User: The target is a tail assembly chaperone from Actinoplanes rishiriensis: MPSFSLDDIRCAAEAKYGSTDIDLGSRIVKLLNPLRLPKTRRLALVAVQEKLNTEGADQEALLSEALTLVAESSPAAKALMSAVGDDLAVLVEIFARYSEGTQAGEASPSAG

The starting design is an antibody Fv: VH: EVQLVESGGGLVQPGGSLRLSCAASGFTFSKYYMSWVRQAPGKGLEWVSLILSEGLIRYADSVKGRFIISRDNSKNTLYLQMNSLRAEDTAVYYCARLLGYRGMDVWGQGTTVTVSS VL: DIQLTQSPSFLSASVGDRVTITCRASQGFLVTLAWYQQKPGKAPKLLIYGAKNLQSGVPSRFSGSGSGTEFKLTISSLQPEDFATYYCQQIDIGMRITFGQGTRLEIK

A model of the two together, with the target as the first chain:
């Protein structure tokens, strides 16, 4: 029977397109998969990506902007940015984890 | 003029170690990501590793735990320490300057590593 | 890791021909794409960055296009020096780098 409940579909999407969770000790900040973001935020991320290609690009500022765009909420983004500070290496490492978790269309073994 | 010159390649037995060097000139070395890329005989390009500074290093999964990238900014030199070498590590190894997310705009001539009994 | 698949893997063409090489990525968000040319026995040379921007010193017959997961390198009128192997490359926002398997362009 090809009927699927919305809850089943939502659970499958959450399993495949889950958040990257950053534990700050005081709270957990969720960075959302791009497919779970509104279109306006996805377009803003594309703009950040294009700016990263420019000569003299401020990588730290642009990665900070991307972090704000993917965080679950503005307060979560602010908390994470305060904890990270001006540490480019930490920003890159956060996005390394994020990139691994947001891979879509890659053939991977599914449960079952 | 911007130049990268690799050295340290050679023949080594499986399980052995080898250290590659890349001498850089003509630019402010410390400000750039540097990367290693390899190419097995008759095959395509494979990214190996990159480094910006202490604490910002990335490796391909195929070399993680066996290869160690490092740099000495006072000598304008990039290094790749290769341990536990396998036959599949046989390749020409290129040093490249990486312009952040733009790509690798300057490449060395490559140094050849052969892992064989 | 992100996978890049180039097509065709091999292409035979004549001087003056227009050719197009396609690069397809498994992921299209928060990545950048570049194209390289490599001649036998030589290091690769950057041609295109940011999918569409011509690297300094690269002839204008080379162009890049595409977005998302599908990108193309076009050579509008092949010259003798353009017979080479071409690679696409992407860099994700986490600084992970992947090359396509390459497209060998030979004289017909």

How does it sit?

Expert: Every structure and binding effect here is computed, and none is measured. Numbering is sequential along each chain. HC and LC mark the antibody's heavy and light chains, and unmarked residues are the target's.

The Fv lies mostly against helices. LC I93 rests on L63 and F95, LC M95 on V92, and HC L56 on L88, A89 and V92. HC Y33 hydrogen-bonds to Q59, HC Y101 leans on L52 and Q59, and the backbone of LC L30 and LC V31 bonds to Q49. This design is the first reference.

User: What does HC R58W + HC Y101W + LC F29L do?

Expert: Predicted affinity falls sharply. HC R58 only grazed V92 and A96, but HC Y101 lay against L52 and Q59, and LC F29 against P34 and R42. The variant has no reliable pose, and no single replacement can be blamed.

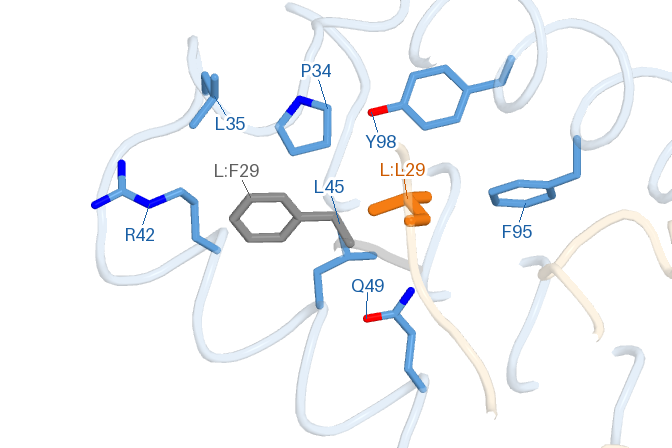
LC F29L near target P34, R42 and L45, with the old side chain gray, the new one orange and target residues blue. In every panel, a dashed line is a polar contact in that particular model; the text counts only contacts that most of the models share.

User: And HC Y33P?

Expert: It is predicted to be harmful. The CDR-H1 tyrosine both touched Q59 and hydrogen-bonded to it. Proline has no donor and constrains the backbone, which may be why the placement becomes uncertain.

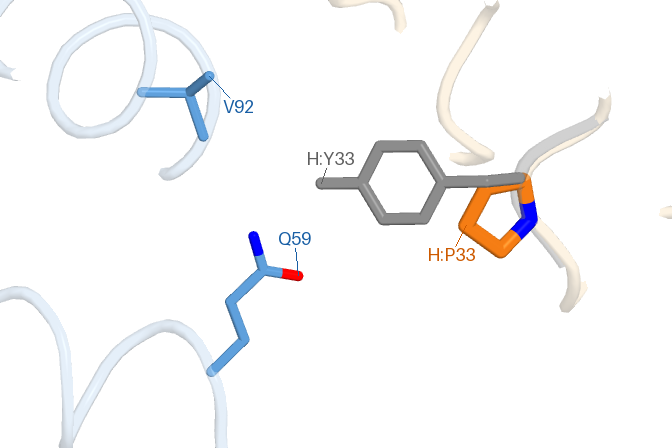
HC Y33P overlaid on the earlier pose, with target Q59 and V92.

User: What about LC F29L + LC T32N?

Expert: Predicted affinity rises, and this variant becomes the reference. In CDR-L1, LC L29 trades P34 and R42 for T102, while LC N32 stays against N53. LC V31 gains contact with Q49 and L52 and a backbone hydrogen bond to N53, whereas LC L30 loses L45, Y98 and its bond to Q49. The loop seems to resettle, though neither replacement can be credited alone.

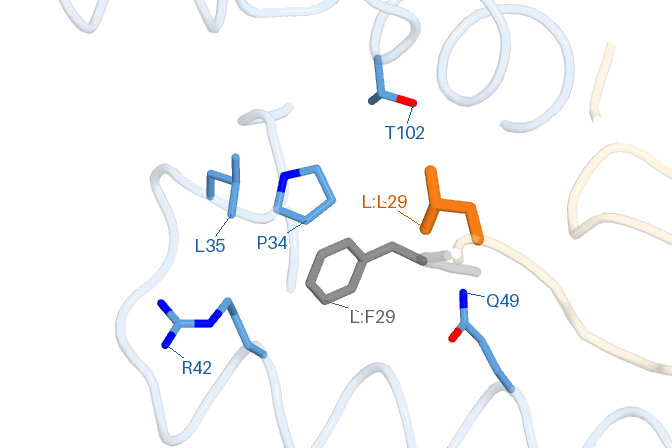
LC F29L with target P34, R42 and T102.

User: How does LC I93F fare?

Expert: It is predicted to be harmless, with no clear gain, so the reference stays. The CDR-L3 isoleucine touched L52, L63 and F95, and the ring also reaches L45, Q49 and A66. Hydrogen bonds appear from HC Y101 to Q59 and from the LC L30 backbone to Q49. The contacts do not explain why this brings no benefit.

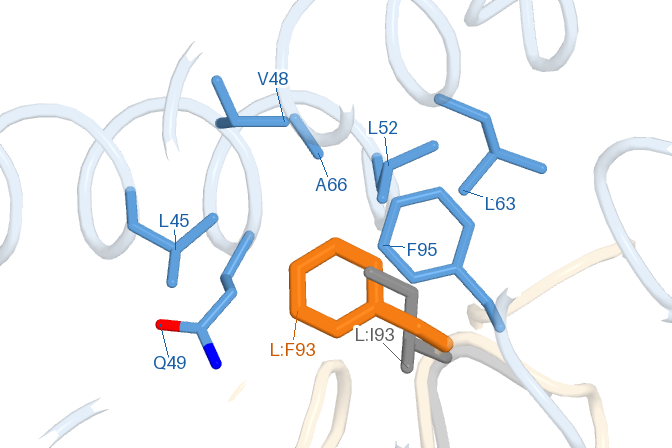
LC I93F among target L45, L52, L63, A66 and F95.

User: What happens with HC R102K + LC N32E + LC Y49R?

Expert: They are predicted to destabilize the complex greatly, leaving no dependable pose. All sat by N53, the framework residue LC Y49 only marginally, and HC R102 formed a salt bridge with E55. Rearranging charges near this acidic loop may be costly.

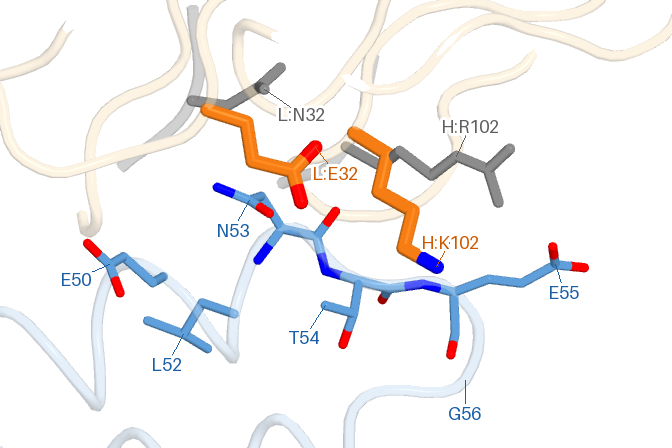
HC R102K + LC N32E overlaid on the earlier pose, near target N53 and E55.

User: And HC G55D + HC L56N + LC L30I?

Expert: Predicted affinity falls steeply, and the docking is unresolved. HC G55 brushed A89, LC L30 brushed Q49, and HC L56 covered L88, A89 and V92. Polar asparagine plausibly suits that nonpolar patch poorly, and nearby D87 might repel aspartate, but neither effect is isolated.

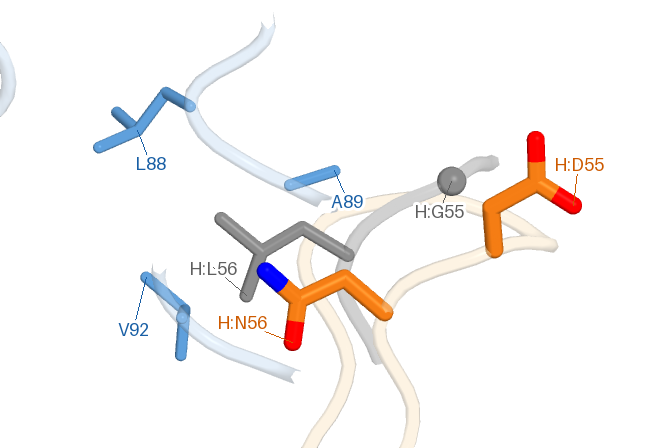
HC L56N + HC G55D beside target L88, A89 and V92.

User: What of HC R58H + LC V31K + LC M95Y?

Expert: This set is predicted to be very harmful, and the Fv sits differently. In the reference, HC R58 bonds to the V92 backbone and pairs with E93; the histidine instead meets V46 and hydrogen-bonds to Q49. LC K31 loses the valine's hold on Q49, L52 and N53. LC Y95 leaves V92 and merely skims Q49, S99 and Q103.

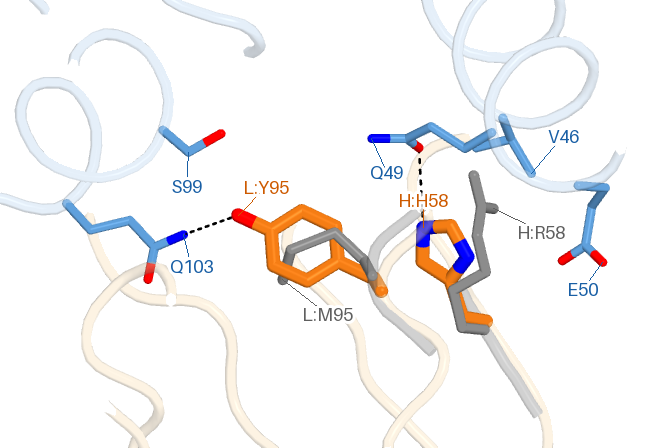
HC R58H + LC M95Y, with the old binder overlaid on the new pose, near target V46, Q49 and S99.

User: How about HC Y33H?

Expert: Predicted affinity falls a long way, with no trustworthy pose. Histidine is aromatic and can hydrogen-bond, but it is shorter. Together with the proline result, this suggests that engaging Q59 takes tyrosine's reach and hydroxyl.

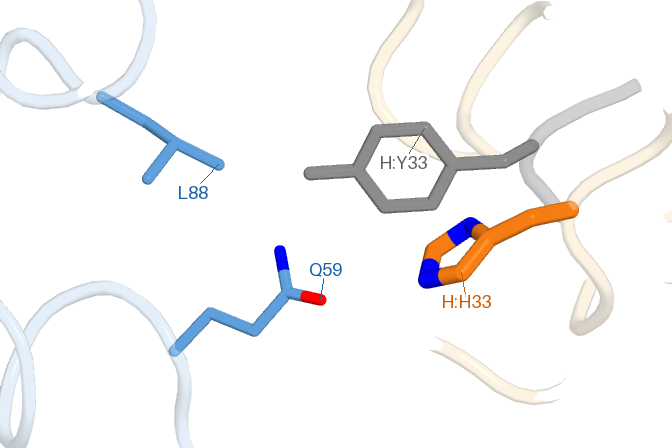
HC Y33H with target Q59 and L88.

User: And HC Y101V?

Expert: It is predicted to destabilize the complex severely. The CDR-H3 tyrosine lay on L52, and the variant cannot be placed with confidence. Valine is hydrophobic but probably too short to substitute.

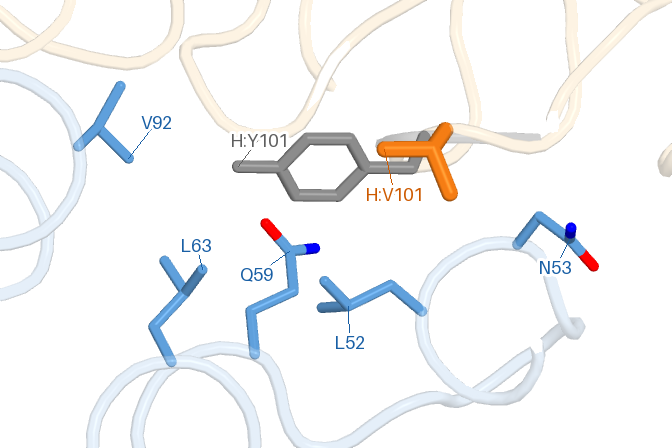
HC Y101V overlaid on the earlier pose, near target L52 and Q59.

User: What does LC I93V + LC G94R do?

Expert: Predicted affinity falls heavily, and no clear pose emerges. Valine offers less surface to L52, L63 and F95. LC G94 sat just off V92, F95 and A96, where arginine may not fit. Either could be responsible.

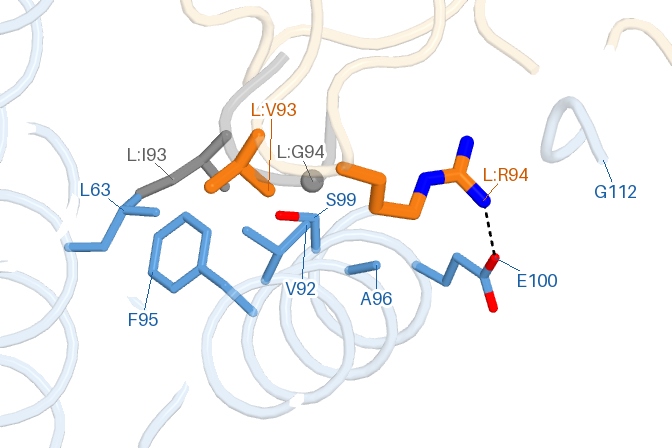
LC I93V + LC G94R near target L63, V92, F95 and A96.

User: And LC L30I + LC G94V?

Expert: The pair is predicted to be strongly harmful, with the pose again uncertain. Both original residues made only light contact, LC L30 with Q49 and LC G94 with the F95 helix. Branching close to the backbone could crowd the target or distort either loop.

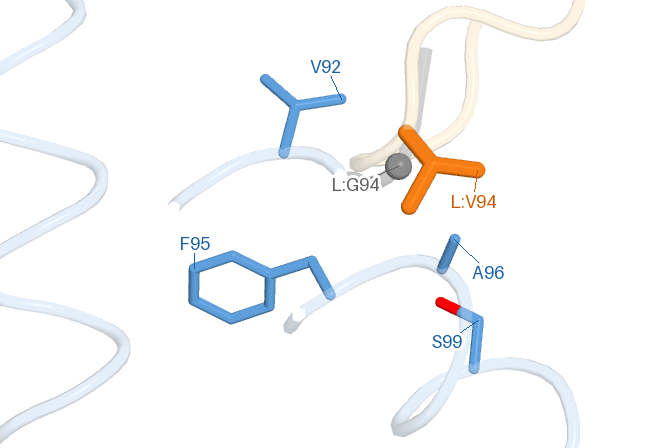
LC G94V facing target V92, F95 and A96.

User: What about HC Y101S?

Expert: Predicted affinity falls drastically, and the model settles on no reliable arrangement. Serine keeps a hydroxyl but lacks the ring that covered L52. As with valine, lost reach and packing surface are the likely cause.

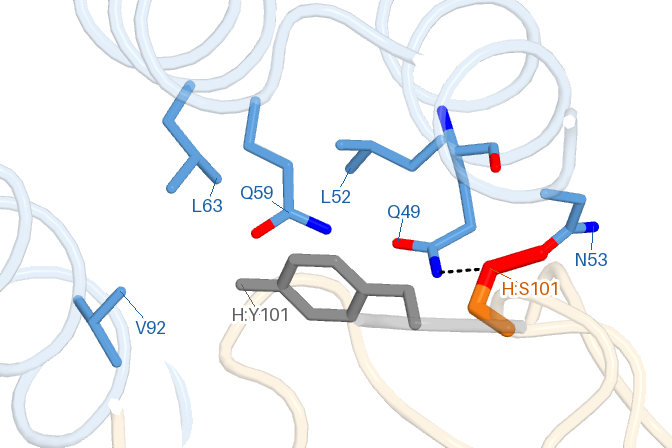
HC Y101S near target L52, N53 and Q59.

User: How does LC M95L fare?

Expert: It is predicted to stabilize the complex, and becomes the reference. Leucine rests on V92 as methionine did, and the LC L30 backbone regains its bond to Q49. A less flexible hydrophobic side chain may steady CDR-L3, though the contacts change little.

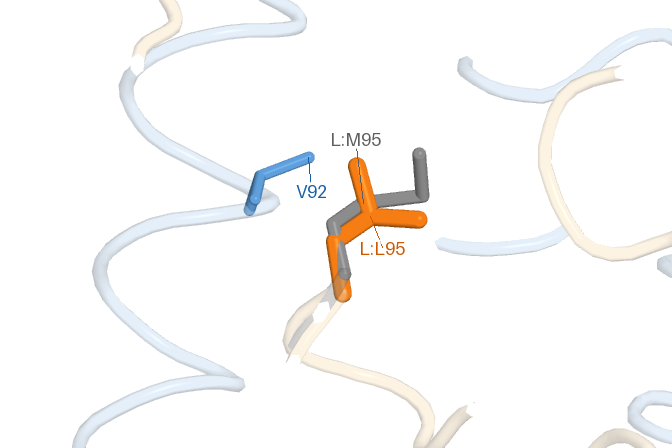
LC M95L with target V92.

User: And LC I93L + LC G94S + LC L95F?

Expert: Predicted affinity falls far below the reference, with no convincing pose. This reshapes the CDR-L3 stretch facing L52, L63, V92 and F95. Every variant replacing LC G94 fares badly, hinting that glycine matters, although it is never changed alone.

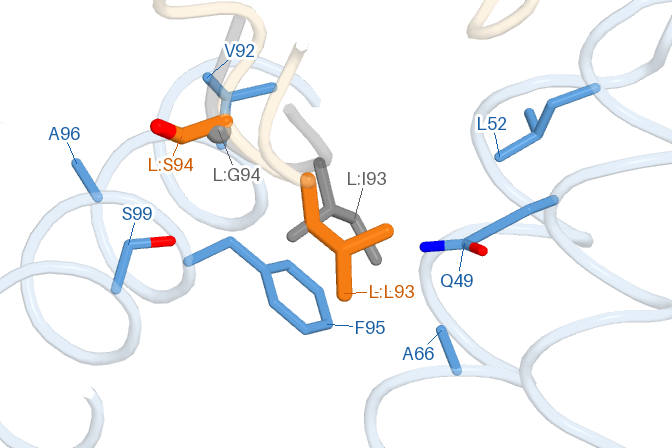
LC I93L + LC G94S near target L52, V92, F95 and A96.

User: What does HC G55R + HC G100N + LC I93F do?

Expert: The combination is predicted to be helpful and is carried forward. Where glycines only grazed A89 and Q59, HC R55 lies on A89 and forms a salt bridge with D87, and HC N100 hydrogen-bonds to Q59 and the T54 backbone. LC F93 adds L45, V48, Q49 and A66 to the isoleucine's contacts.

HC L99 now touches E55, and HC Y101 and HC R102 bond to the backbone of L52 and N53, respectively. Some CDR-L1 contact with L52 and N53 is lost. LC I93F was neutral on an earlier reference, so the HC replacements may matter, but their shares are unknown.

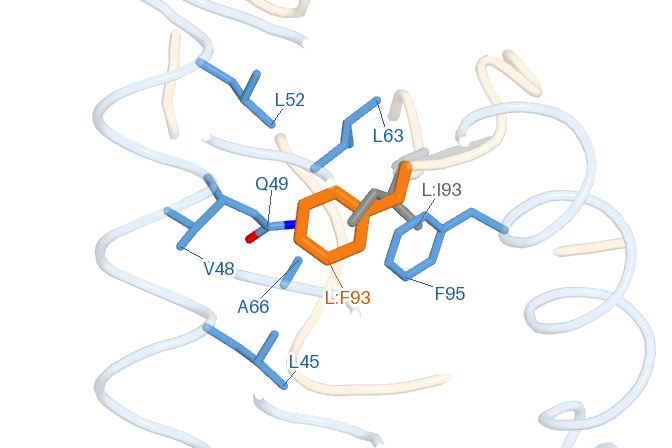
LC I93F among target L45, V48, L52, L63, A66 and F95.

User: Which design is best overall?

Expert: The one carrying HC G55R + HC G100N + LC F29L + LC T32N + LC I93F + LC M95L. Its interface is confidently modelled, and its predicted affinity is far above the starting design's.

Its sequence is: VH: EVQLVESGGGLVQPGGSLRLSCAASGFTFSKYYMSWVRQAPGKGLEWVSLILSERLIRYADSVKGRFIISRDNSKNTLYLQMNSLRAEDTAVYYCARLLNYRGMDVWGQGTTVTVSS VL: DIQLTQSPSFLSASVGDRVTITCRASQGLLVNLAWYQQKPGKAPKLLIYGAKNLQSGVPSRFSGSGSGTEFKLTISSLQPEDFATYYCQQIDFGLRITFGQGTRLEIK

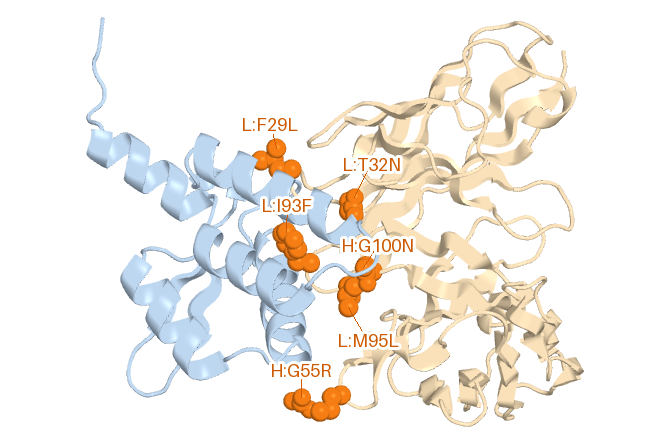
The whole final complex, with the target pale blue, the binder pale orange and side chains that differ from the start as orange spheres.

User: What does this target want from a binder?

Expert: The predictions favor hydrophobic contact with its helices: phenylalanine or isoleucine at LC 93 against L52, L63 and F95, leucine at LC 95 on V92, and leucine at HC 56 on L88, A89 and V92. They favor tyrosine at HC 33 for Q59 and at HC 101 for L52.

Around that core, the best model uses polar partners: HC N100 for T54 and Q59, and HC R102 and LC N32 for N53. Positive charges meet the target's acids, with HC R55 at D87, LC K52 at E50 and LC R96 at E100.

The predictions most clearly disfavor shrinking either tyrosine. Less certainly, since these came in combinations, they argue against replacing LC G94, making HC 56 polar, putting an aromatic at LC 95 or rearranging charges around N53.